# Designing a minibinder against a Lacticaseibacillus DUF1048 protein

The target is a DUF1048 domain-containing protein from Lacticaseibacillus: MGGKQMSVISDKKAWLAFRKEVKALPKDYVIVFDAIQNYAFKVAPYVPHDTGAVLTQLLELFQTSAAEGLDVLAVCGDDVGKFANDLILNARTSA

The starting design is a 92-residue minibinder: QKTYEELIEELVSELIELYKNNGYEPSESEIDELLKKTMKKFENLSLEQLRNLRMYAFALADDEDEDGDPFLSEIYFIAADILKEIIEEREQ

Folding the sequences together gives this model.
Amino acid sequence: MGGKQMSVISDKKAWLAFRKEVKALPKDYVIVFDAIQNYAFKVAPYVPHDTGAVLTQLLELFQTSAAEGLDVLAVCGDDVGKFANDLILNARTSA
Amino acid sequence: QKTYEELIEELVSELIELYKNNGYEPSESEIDELLKKTMKKFENLSLEQLRNLRMYAFALADDEDEDGDPFLSEIYFIAADILKEIIEEREQ
């Protein structure tokens, strides 16, 4: 009941709206976003984290960075896997 | 440790059997029975894992709706609804 606003992606409508925003990113950002999304779901059973928070934070970062004209790899650095891991680790829960 | 794909496919298999065998929607009692079975089957998953699994079901449903099987898309969305009920039960 209380304290359940862990993610804005909480129902079908919210998920579809979220994906529409992702697809509105420049093509190179969408490719990297989808790779990180798939990775987050793959590691979730082993590294407990709030996947919704990861994806929401990533979208906000990518929207801002794309609006500033930055290349997606300038945002993620040379090692996208390390970037994804850092993002997931920052969303870890004590569960 | 089962992957989210393995867990979702277990639930989806049950749902396909329920929906495949009728020209009608499953009865309320059939859905309730599946809900109870799934609650027991997933009893060792944390709330966080259940929420993540539900979100994964949304992703699979969206993929099927986009360029796949509309029936399977609906089944994934129904699986997400089953997971929602389990989460709400646990939060009580």

The site spans the target's helical residues W15 and F41, a basic stretch bearing K12, R19 and K23, and loops around S10 and H49. The binder meets it mainly through helix 3. All structures and binding changes here come from computational modelling, not measurement. Each variant is built on, and compared with, the best design so far, called the incumbent.

## The rim around target P45 and H49

The first variant changes Y to L at position 4, in helix 1, and E to D at position 28, in helix 2. The predicted verdict is a large gain, making it the incumbent. Y4 rests on target A44 and P45, while L4 also reaches F41. Position 28 has no lasting contact either way, so a better hydrophobic fit at 4 is the likelier cause, though the substitutions are not separated.

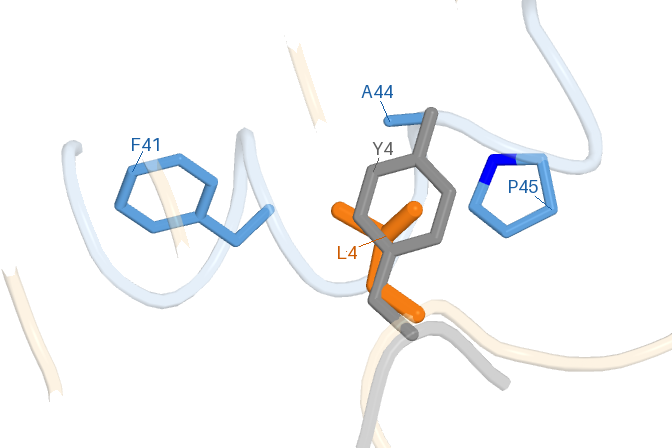
Y to L at position 4 beside target F41, A44 and P45, with the old side chain gray, the new one orange and target residues blue. The close-ups each come from a single predicted structure, whose polar contacts are dashed; the discussion ignores those that don't recur across predictions.

With E to K at position 48, in helix 3, predicted affinity roughly holds, and the incumbent stays. E48 hydrogen-bonds to target T93 and the H49 backbone. K48 gives up those bonds but lies against target P48 and H49, suggesting that this edge tolerates either charge.

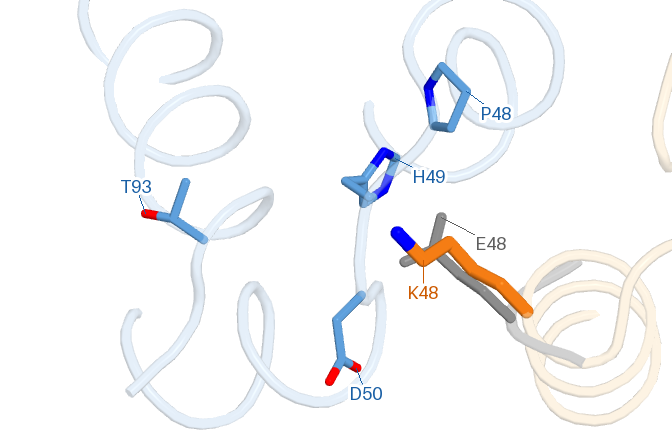
E to K at position 48, with target P48, H49, D50 and T93.

In the variant with L to E at position 4 and N to Q at position 52, in helix 3, predicted recognition is far poorer. No reliable bound arrangement emerges. A carboxylate may suit the nonpolar patch under L4 badly, or the longer amide may miss N52's hydrogen bonds to target H49 and T51.

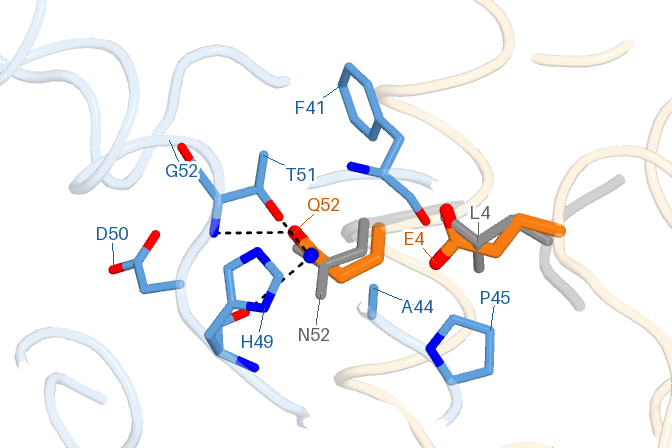
L to E at 4 and N to Q at 52, with target F41, A44, P45, H49 and T51.

## The central helix and its flanks

Changing Y to E at position 56 and F to Y at position 58, both in helix 3, is expected to make the binder stick far less tightly. The model cannot place it confidently. In the incumbent, Y56 lies against target F41, and F58 against D11, K12 and W15. Both substitutions add polarity to packing surfaces, and either could be responsible.

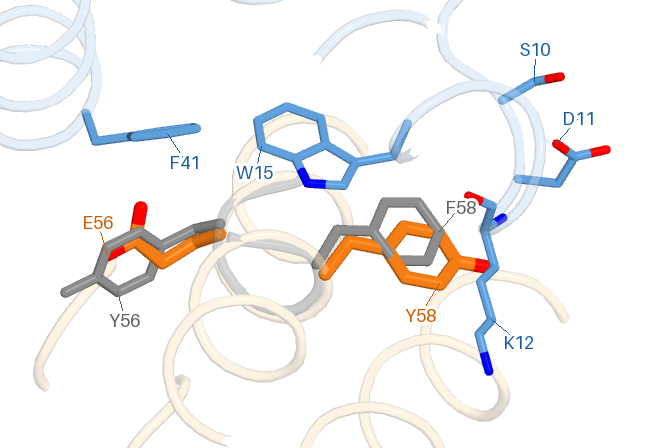
Y to E at 56 and F to Y at 58, laid onto the incumbent's pose, with target D11, K12, W15 and F41.

Next come T to W at position 3, in the N-terminal loop, and E to P at position 66, in helix 3. The computed verdict is a loss. T3 only grazes the target, whereas W3 settles against its K42 and Y46, and salt bridges appear elsewhere. However, P66 forfeits the salt bridge to target K23, and proline may also distort the helix.

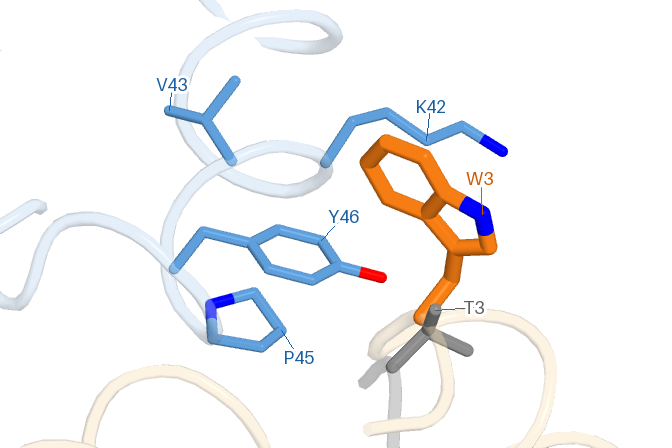
T to W at position 3, with target K42, P45 and Y46.

When E to M at position 48 and M to S at position 55 enter helix 3, predicted affinity falls sharply. M48 loses the glutamate's hydrogen bonds, but so did the tolerated lysine. Suspicion therefore falls on position 55: methionine touches target I9, W15, F41, T51 and G52, while serine keeps only I9 and F41, probably leaving the pocket underfilled.

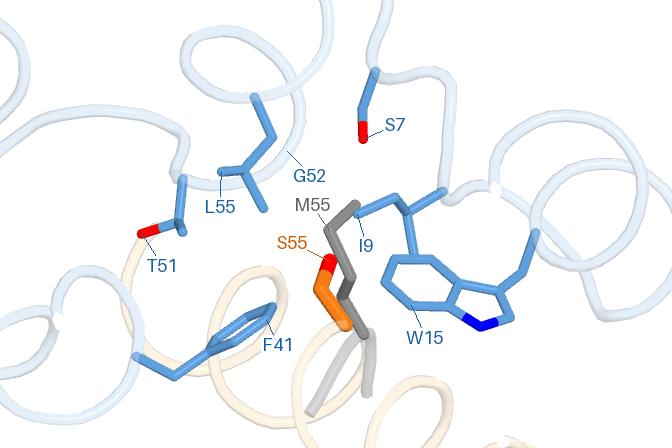
M to S at position 55, with target I9, W15, F41, T51 and G52.

With Y to M at position 56 alone, modelled recognition is far poorer, and no dependable pose is found. Methionine is hydrophobic, so that property is apparently insufficient here. Tyrosine's flat ring may be needed against target F41, or to support the binder's own fold.

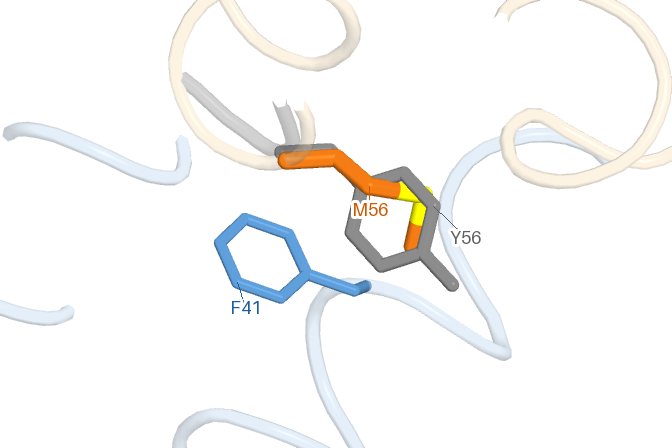
Y to M at position 56, with target F41.

Combining L to W at position 4 with F to E at position 77, in helix 4, is predicted to loosen binding. W4 touches the same target residues as leucine, and E77 adds a salt bridge to target K12 while still packing against it. The contacts do not explain the decline.

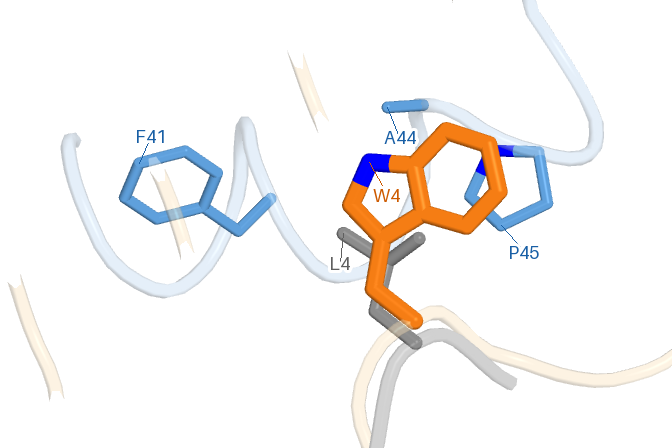
L to W at position 4, with target F41, A44 and P45.

For R to H at position 54 and D to E at position 62, both in helix 3, the computed result is a loss. D62 scarcely meets the target, whereas E62 hydrogen-bonds to its W15 and forms salt bridges with R19 and K23. H54 still touches target S10 but lacks arginine's hydrogen bond to that backbone, a cost that may outweigh the new contacts.

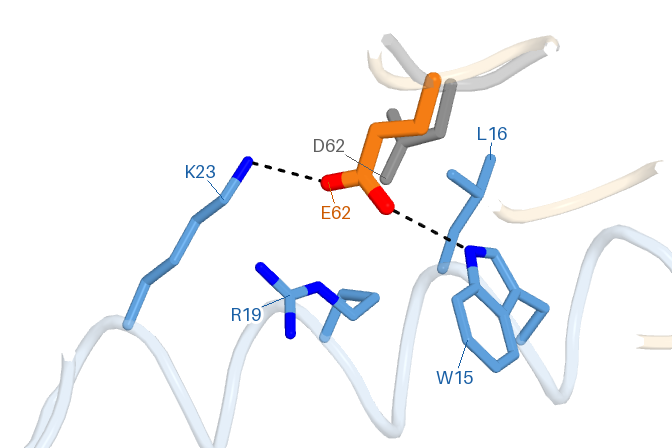
D to E at position 62, with target W15, L16, R19 and K23.

With Q to M at position 1, in the N-terminal loop, and L to M at position 4, predicted affinity drops. M1 adds target P45 to its contact with Y46, but M4 retains only P45. Losing the packing on target F41 and A44 is a plausible cause, though either substitution may contribute.

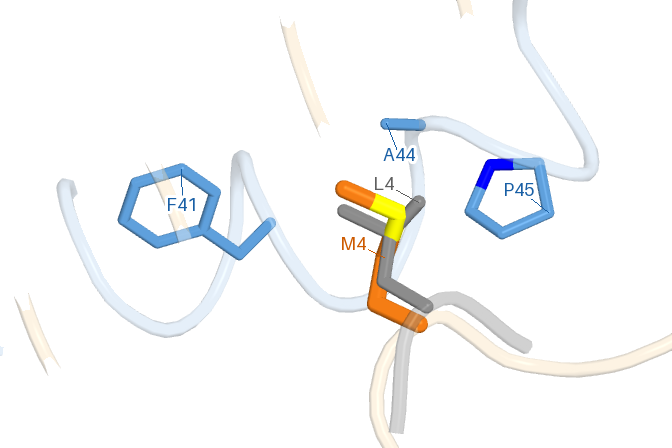
L to M at position 4, with target F41, A44 and P45.

In the variant with D to L at position 62, computed recognition is far poorer, with no convincing complex. Although D62 only brushes target W15, L16 and R19, its negative charge may matter beside this basic stretch, which leucine cannot complement.

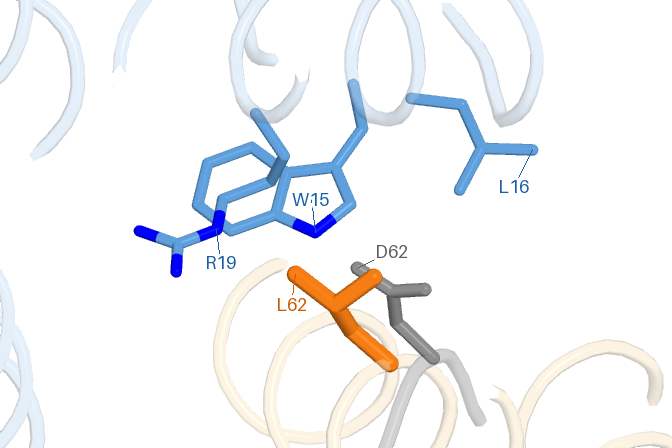
D to L at position 62, with target W15, L16 and R19.

## The surfaces around target W15 and K12

Changing M to L at position 55 is expected to make the binder stick more tightly, and this variant becomes the incumbent. Leucine keeps the contacts with target I9, W15, F41 and T51, dropping only G52. The contact pattern does not explain the gain, but a branched, less flexible side chain may fit more snugly.

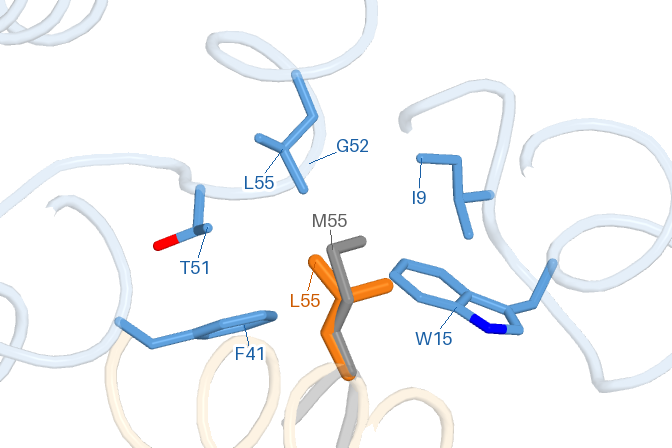
M to L at position 55, with target I9, W15, F41, T51 and G52.

For N to G at position 52 with F to Q at position 77, the predicted verdict is a large loss. The binder's placement becomes uncertain. Glycine has no side chain to hydrogen-bond with target H49 and T51 and tends to destabilize helices, while glutamine removes the ring against target K12. Their effects cannot be separated.

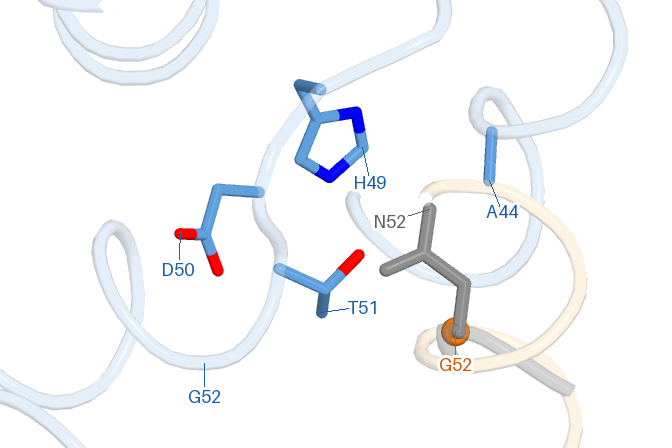
N to G at position 52, with target H49, D50, T51 and G52.

When Q to M at position 1 accompanies F to Y at position 58, modelled affinity falls. Y58 keeps phenylalanine's contacts with target D11, K12 and W15, though its hydroxyl may be awkward to bury. M1 touches target P45 but loses glutamine's hydrogen bond to that backbone. Either could account for the decline.

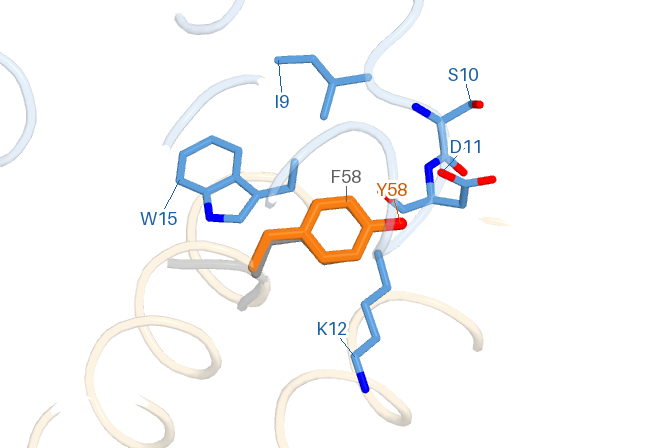
F to Y at position 58, with target D11, K12 and W15.

With F to E at position 77 alone, predicted recognition is poorer than the incumbent's. E77 again forms a salt bridge with target K12, as does binder D65. An exposed ion pair competes with water, and may be worth less than a ring covering lysine's hydrocarbon chain. This substitution could also explain the earlier loss alongside W4.

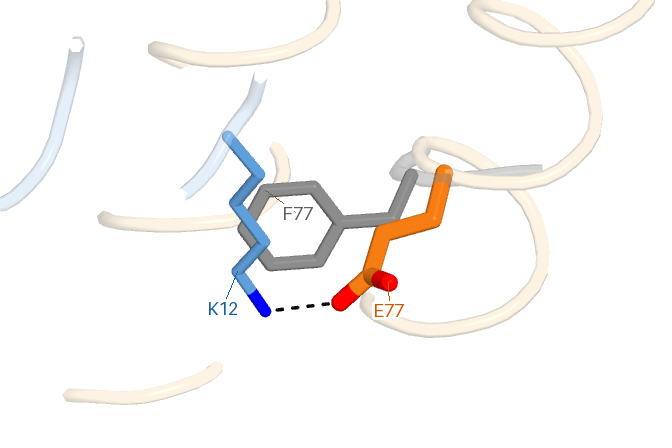
F to E at position 77, with target K12.

Together, D to E at position 62 and F to W at position 77 are predicted to tighten binding, giving a new incumbent. Here D62 already hydrogen-bonds to target W15; E62 keeps that bond and reaches R19 and K23 with salt bridges. W77 covers target L16 as well as K12, while binder F58 trades K12 for S10. Neither substitution earns sole credit, especially since E62 also appeared in a losing variant with H54.

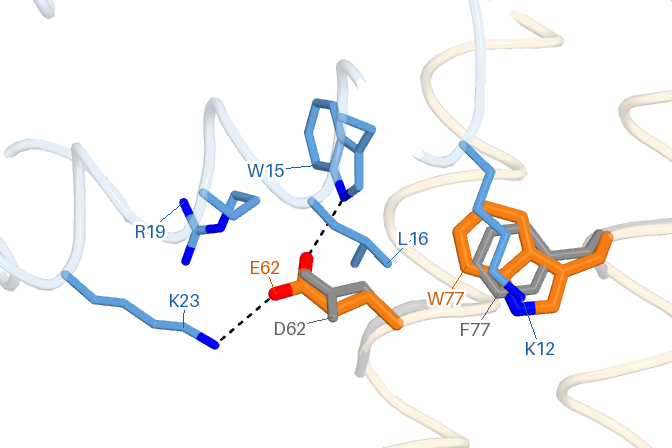
D to E at 62 and F to W at 77, with target K12, W15, L16, R19 and K23.

## What the target wants

That last variant is the best overall. It carries L4, D28, L55, E62 and W77, has a confidently modelled interface, and is predicted to bind far better than the starting design.

Its sequence is: QKTLEELIEELVSELIELYKNNGYEPSDSEIDELLKKTMKKFENLSLEQLRNLRLYAFALAEDEDEDGDPFLSEIYWIAADILKEIIEEREQ

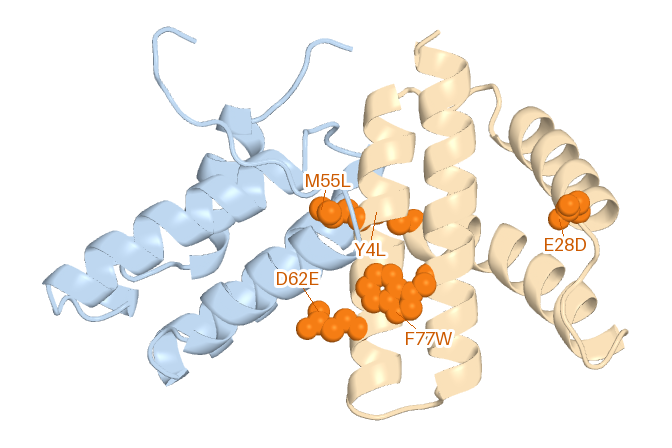
The final complex, with the target pale blue, the binder pale orange and side chains that differ from the start as orange spheres.

The predictions favor a hydrophobic center over target W15 and F41, built from binder L55, Y56, F58 and A59, with L4 extending it toward target P45. Around it, they favor keeping binder N52 and R54 for hydrogen bonds to the target's loops. The basic stretch appears to suit acidic side chains at binder positions 62 and 66, facing target R19 and K23, but an aromatic ring at 77, facing target K12. Binder position 48 accepts E or K.

The clearest substitutions to avoid, each predicted to weaken binding on its own, are M at 56, L at 62 and E at 77. Evidence from pairs also cautions against a small polar residue at 55, a charge at 4, proline at 66 and replacing N52.